The target is a DUF3572 family protein from Martelella.

Target sequence: MQHFQKETEKTAPDEDLAIAILVWLSNEPDMLNRFCALSGVEAGQLRALTEDPGFERAMIGFIAGHEPTLMAFCNDNGIAPETISRAWQKLEYGEGSGR

Starting nanobody, numbered straight along the chain: EVQLVESGGGLVQPGGSLRLSCAASGRTSSIKAMGWYRQAPGKGRELVAGIVIRIDYKGYADSVKGRFTISRDNAKNTLYLQMNSLRPEDTAVYYCAFDKSILIFLGGEDIDYWGQGTLVTVSS

All structures and binding effects described here are computed predictions, not measurements.

Q: The first round puts methionine in place of the binder's Phe105, a CDR3 residue resting against the target's Val23 and Asn27. Is weaker binding predicted than with the incumbent, the best design so far?

A: Yes, weaker binding is predicted, and the starting design stays. The variant cannot be placed reliably on the target, so its contacts are unknown. A flexible chain may cover this helical surface less well than a flat ring.

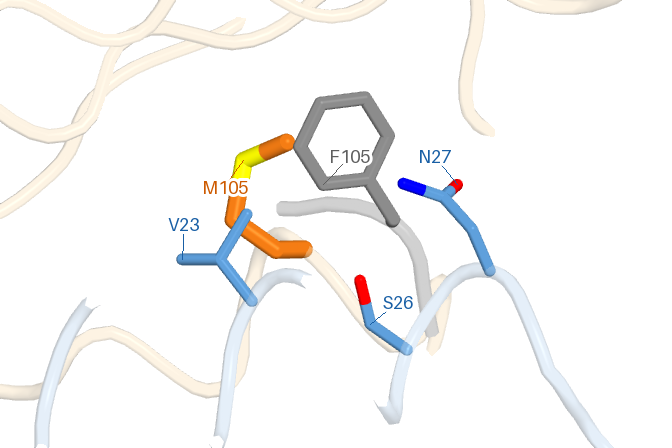
Methionine in place of Phe105 near the target's Val23, Ser26 and Asn27, with the old side chain gray, the new one orange and target residues blue. Only one of the repeated predictions is pictured each time, with dashes for its possible hydrogen bonds; a bond that most other predictions lack is treated as absent in the text.

Q: The binder's Arg54, in CDR2, forms salt bridges with the target's Glu15 and Asp16 and lies against Ile19. Its Asp112, in CDR3, pairs with the target's Arg47. Would leucine in place of Arg54, with asparagine in place of Asp112, make the binder better?

A: Probably not; predicted binding is far worse, and both are dropped. No dependable binding arrangement emerges. Each substitution removes a charge that complemented the target, but their effects cannot be separated.

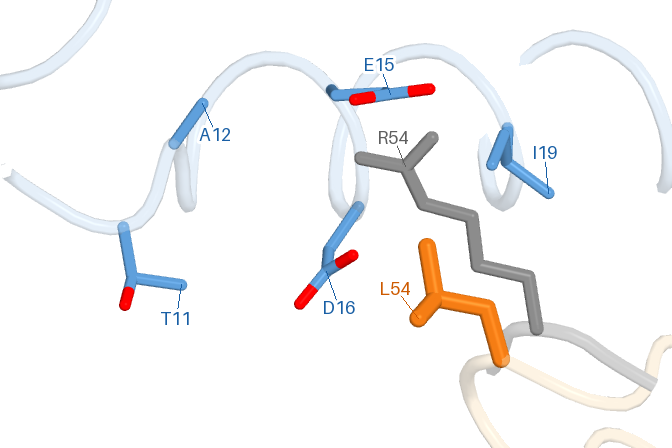
Leucine in place of Arg54, with the target's Glu15, Asp16 and Ile19.

Q: The binder's Asp56, in CDR2, makes no lasting contact with the target. Before I order asparagine in its place, is that predicted to hurt binding?

A: No, the prediction is essentially neutral, and the incumbent stays. Asparagine does not engage the target either. It keeps aspartate's shape without the charge, which suggests that the charge matters little here.

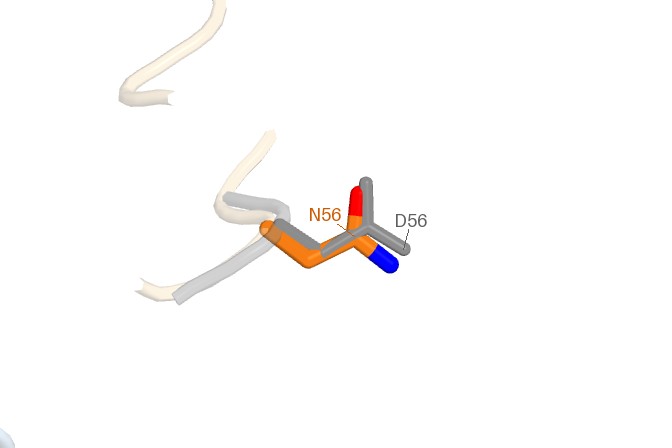
Asparagine in place of Asp56, with no target residue near enough to draw.

Q: The binder's Leu103, in CDR3, sits against the target's Leu22, Leu46 and Arg47. Would you kindly say whether tyrosine in its place is predicted to improve on the incumbent?

A: No, it is a predicted step backward, and leucine stays. The variant's position on the target is uncertain. A larger ring with a polar hydroxyl may fit poorly between the target's leucines.

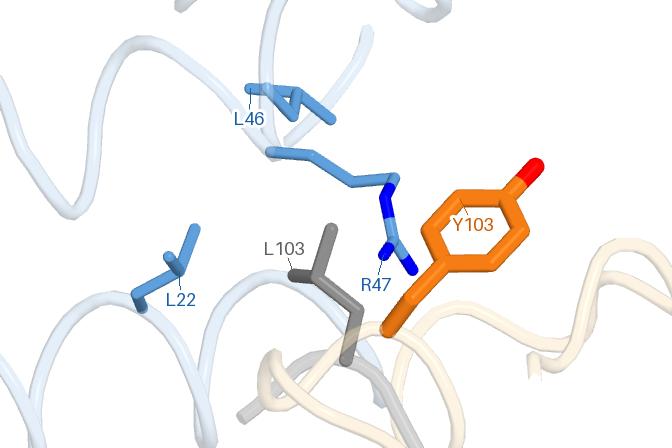
Tyrosine in place of Leu103, laid onto the earlier design's pose, with the target's Leu22, Leu46 and Arg47.

Q: The binder's Ile55, in CDR2, touches the target's Asp16, Ile19 and Ala20. Rate phenylalanine in its place: is it expected to help, hurt or be neutral?

A: It hurts predicted binding badly and is discarded. The modelled complex is too uncertain to read contacts from. Both residues are hydrophobic, so shape is the likelier problem: there may be no room for a ring so close to the helix.

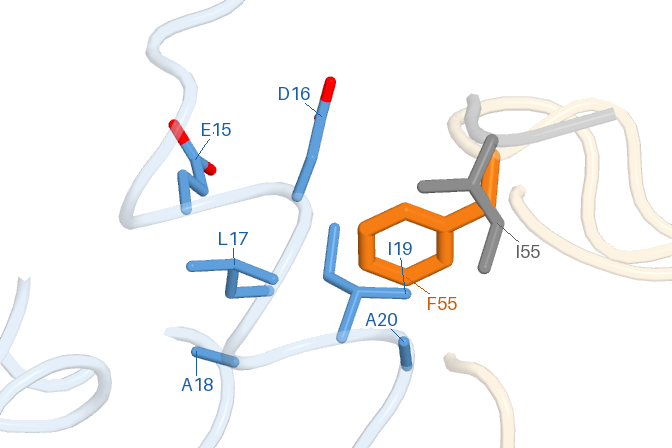
Phenylalanine in place of Ile55, laid onto the earlier design's pose, with the target's Asp16, Ile19 and Ala20.

Q: This round puts lysine in place of the binder's Arg54, partner of the target's Glu15 and Asp16, and leucine in place of its Phe105, which covers the target's Val23 and Asn27. Is weaker binding expected?

A: Yes, much weaker binding is predicted, and neither is kept. The variant finds no convincing placement. Lysine keeps the charge but lacks arginine's broad hydrogen-bonding tip, while leucine stays hydrophobic but loses the ring. Either difference could be responsible.

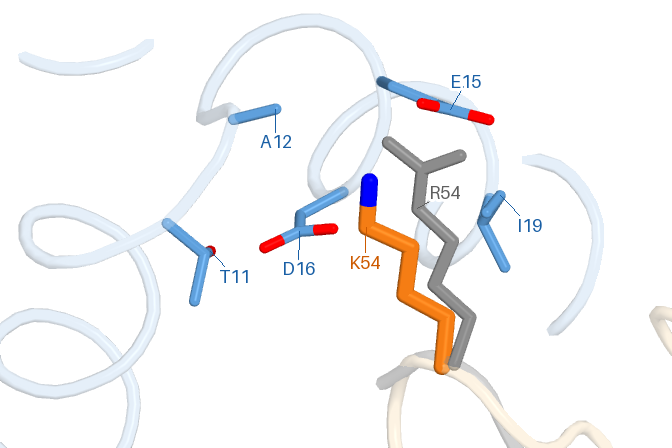
Lysine in place of Arg54, with the target's Glu15, Asp16 and Ile19.

Q: Take the same binder positions, with the same starting contacts. Would glycine in place of Arg54, with histidine in place of Phe105, make the binder better?

A: Probably not; it looks far worse in the prediction, and the incumbent holds. Again, how it would sit is unresolved. Glycine has no side chain for salt bridges and may loosen CDR2, and histidine offers the target's Val23 a smaller, more polar ring. The blame cannot be divided.

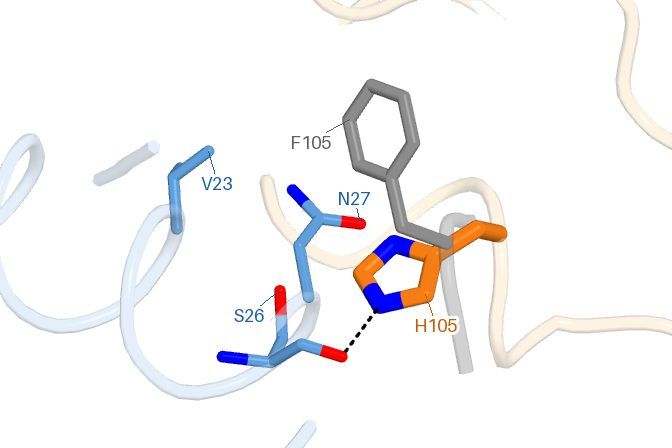
Histidine in place of Phe105, with the target's Val23, Ser26 and Asn27.

Q: The binder's Asp99, in CDR3, forms a salt bridge with the target's Arg47. Before serine in its place goes on the order sheet, is it expected to hurt binding?

A: No, it is predicted to help greatly, and this variant becomes the incumbent. Serine only grazes Arg47, and the binder's Val52 loses touch with the target's Val23, so the contacts do not explain the gain. Perhaps, with the binder's Asp110 and Asp112 also nearby, this aspartate cost more in crowded charge and lost hydration than its salt bridge repaid.

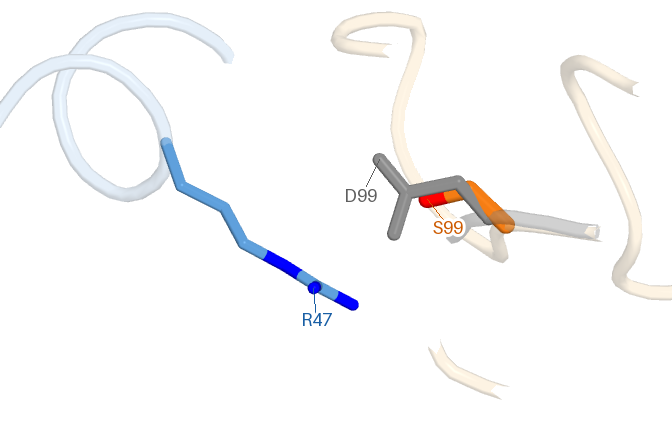
Serine in place of Asp99, with the target's Arg47.

Q: The binder's Asp110, in CDR3, has a backbone hydrogen bond to the target's Arg47. Could you tell me whether threonine in its place is a predicted improvement on the new incumbent?

A: No, it is a large predicted step backward, so aspartate stays. Threonine hardly meets Arg47 and the hydrogen bond is gone, although the binder's Val52 returns to the target's Val23. The branched side chain may reshape the loop, or the negative charge may be missed.

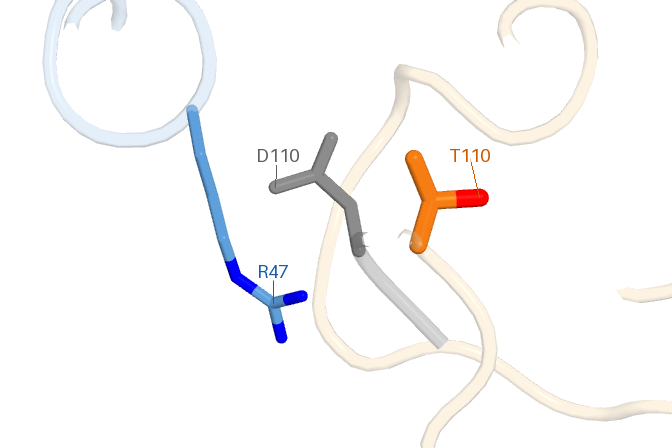
Threonine in place of Asp110, with the target's Arg47.

Q: The binder's Asp56 still has no steady partner on the target. Rate serine in its place: is it predicted to help, hurt or be neutral?

A: It hurts predicted binding and is left behind. Serine also stays clear of the target, while the binder's Val52 picks up the target's Val23 and its Phe105 reaches Ser26. These contacts do not account for the loss. Since asparagine was tolerated earlier, an aspartate-like shape may help support CDR2.

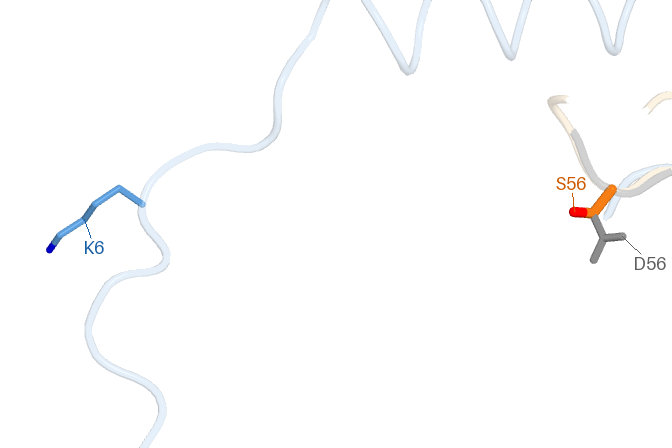
Serine in place of Asp56, with the target's Lys6.

Q: In the incumbent, the binder's Phe105 leans on the target's Val23. Is weaker binding predicted with aspartate in its place?

A: Yes, far weaker binding is predicted, and phenylalanine remains. No trustworthy complex is obtained. A short, charged side chain is a poor partner for valine, and together with the methionine result this suggests a preference for a broad, nonpolar ring.

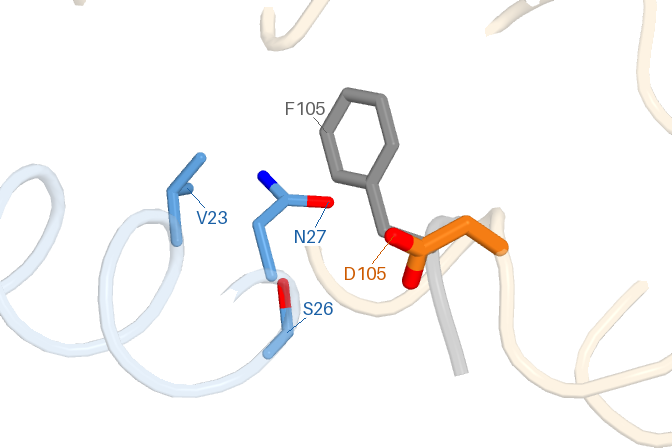
Aspartate in place of Phe105, with the target's Val23, Ser26 and Asn27.

Q: The binder's Ala33, in CDR1, has no stable target contact, and its Lys100, in CDR3, just brushes the target's Arg47. Would serine in place of Ala33, with arginine in place of Lys100, make the binder better?

A: Probably, yes; predicted binding improves, and both join Ser99 in the new incumbent. Ser33 remains out of contact, while Arg100 lies close to Arg47 despite their like charges. The binder's Val52 regains the target's Val23, and its Asp110 loses the backbone hydrogen bond to Arg47. The contacts offer no clear explanation. Arginines can stack, and serine might steady the binder internally, but neither substitution can be credited alone.

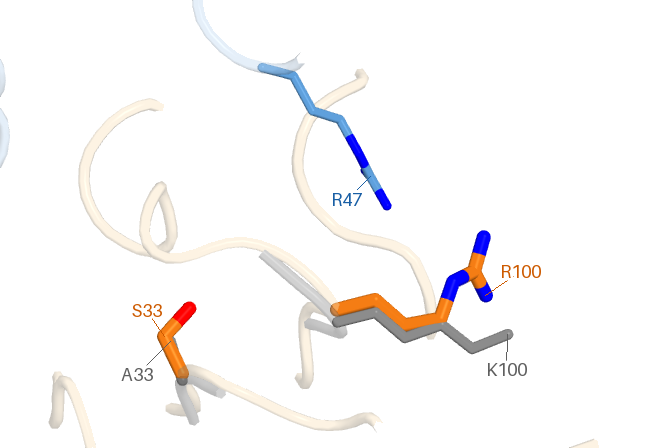
Arginine in place of Lys100 and serine in place of Ala33, with the target's Arg47.

Q: In CDR3, the binder's Ile102 touches the target's Ile19, Leu22 and Thr50, and its Leu103 touches Leu22, Leu46 and Arg47. Before I order valine in place of Ile102 with methionine in place of Leu103, is the pair predicted to hurt?

A: Yes, predicted binding suffers greatly, and the pair is rejected. Val102 keeps Ile19 but no longer reaches Leu22 or Thr50. Met103 retains leucine's partners, and the binder's Asp110 recovers its backbone hydrogen bond. An underfilled hydrophobic patch is a plausible cause, though methionine's flexibility could also contribute.

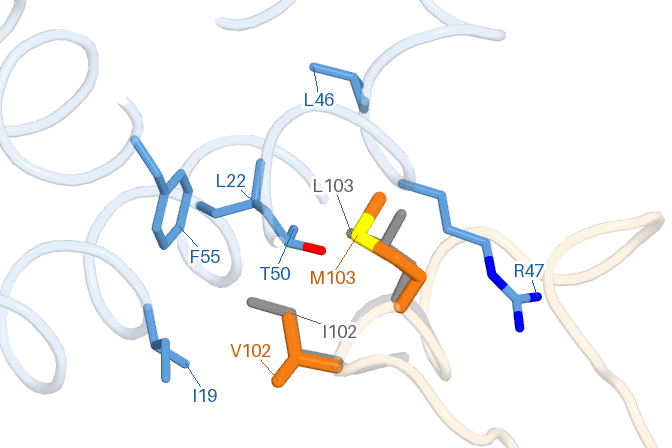
Methionine in place of Leu103 and valine in place of Ile102, with the target's Ile19, Leu22, Leu46, Arg47 and Thr50.

Q: This round puts methionine in place of the binder's Ile102, which meets the target's Ile19, Leu22 and Thr50, and serine in place of its Asp112, which pairs with the target's Arg47. Would you kindly say whether an improvement is predicted?

A: No, a large step backward is predicted, and the incumbent stands. The variant's placement is too doubtful to interpret. Losing isoleucine's branched shape, the salt bridge, or both could explain it.

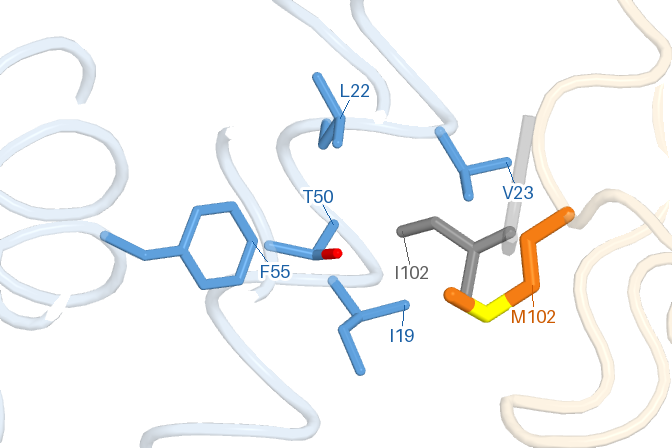
Methionine in place of Ile102, with the target's Ile19, Leu22 and Thr50.

Q: The binder's Ser99 makes only glancing contact with the target's Arg47. Rate arginine in its place: is it expected to help, hurt or be neutral?

A: It hurts predicted binding severely, so serine stays. The modelling settles on no reliable arrangement. A bulky positive residue beside the binder's Arg100 and near the target's Arg47 may bring both crowding and repulsion. With serine also ahead of aspartate, this position seems to suit something small and uncharged.

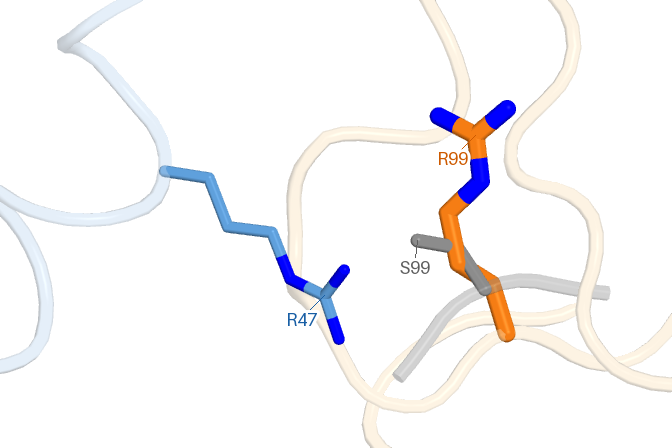
Arginine in place of Ser99, with the target's Arg47.

Q: The binder's Tyr57, in CDR2, lies against the target's Val23. Is weaker binding expected with alanine in its place?

A: Yes, weaker binding is predicted, and tyrosine is retained. Alanine still touches Val23, while the binder's Phe105 trades the target's Asn27 for Ser26. A methyl group probably covers Val23 less fully than a ring does.

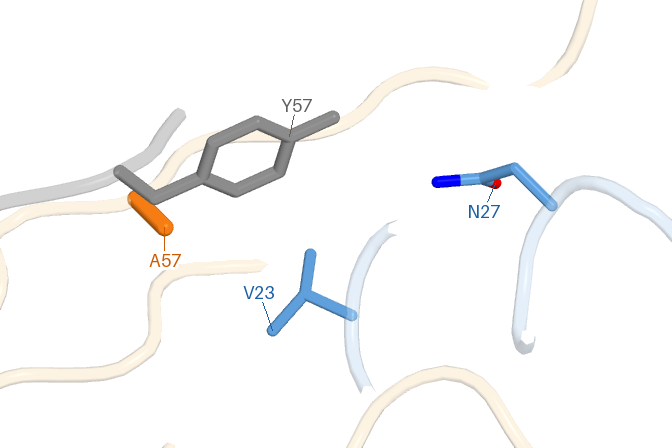
Alanine in place of Tyr57, with the target's Val23 and Asn27.

The best design overall comes from round twelve, with serine in place of Ala33, serine in place of Asp99 and arginine in place of Lys100. It is predicted to bind far better than the starting design, and its interface is modelled with confidence.

Final sequence: EVQLVESGGGLVQPGGSLRLSCAASGRTSSIKSMGWYRQAPGKGRELVAGIVIRIDYKGYADSVKGRFTISRDNAKNTLYLQMNSLRPEDTAVYYCAFSRSILIFLGGEDIDYWGQGTLVTVSS

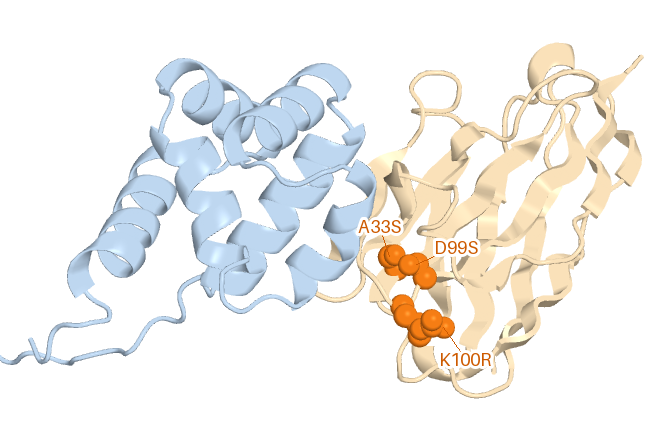
The whole final complex, with the target pale blue, the binder pale orange and side chains that differ from the start as orange spheres.

Against this target, the predictions favor closely fitted nonpolar side chains on its helices, flanked by complementary charges. The binder's Ile55 covers the target's Ile19 and Ala20, while Ile102 and Leu103 cover the patch formed by Ile19, Leu22, Leu46 and Thr50. The binder's Tyr57 and Phe105 supply favored aromatic rings around the target's Val23, with Val52 alongside and Leu106 against the target's Ser26.

At one edge, the predictions favor keeping the binder's Arg54 opposite the target's Glu15 and Asp16. Around the target's Arg47, they favor Asp110, the salt-bridging Asp112 and a small, neutral residue at binder position 99. The evidence for Arg54, Ile102 and Asp112, like that for Ser33 and Arg100, comes only from paired substitutions.

The predictions argue against bulky rings at binder positions 55 and 103, losing the rings at 57 and 105, a charge at 99, threonine at 110 and serine at 56. They also suggest that a salt bridge is not automatically worth keeping, since the largest predicted gain comes with giving one up.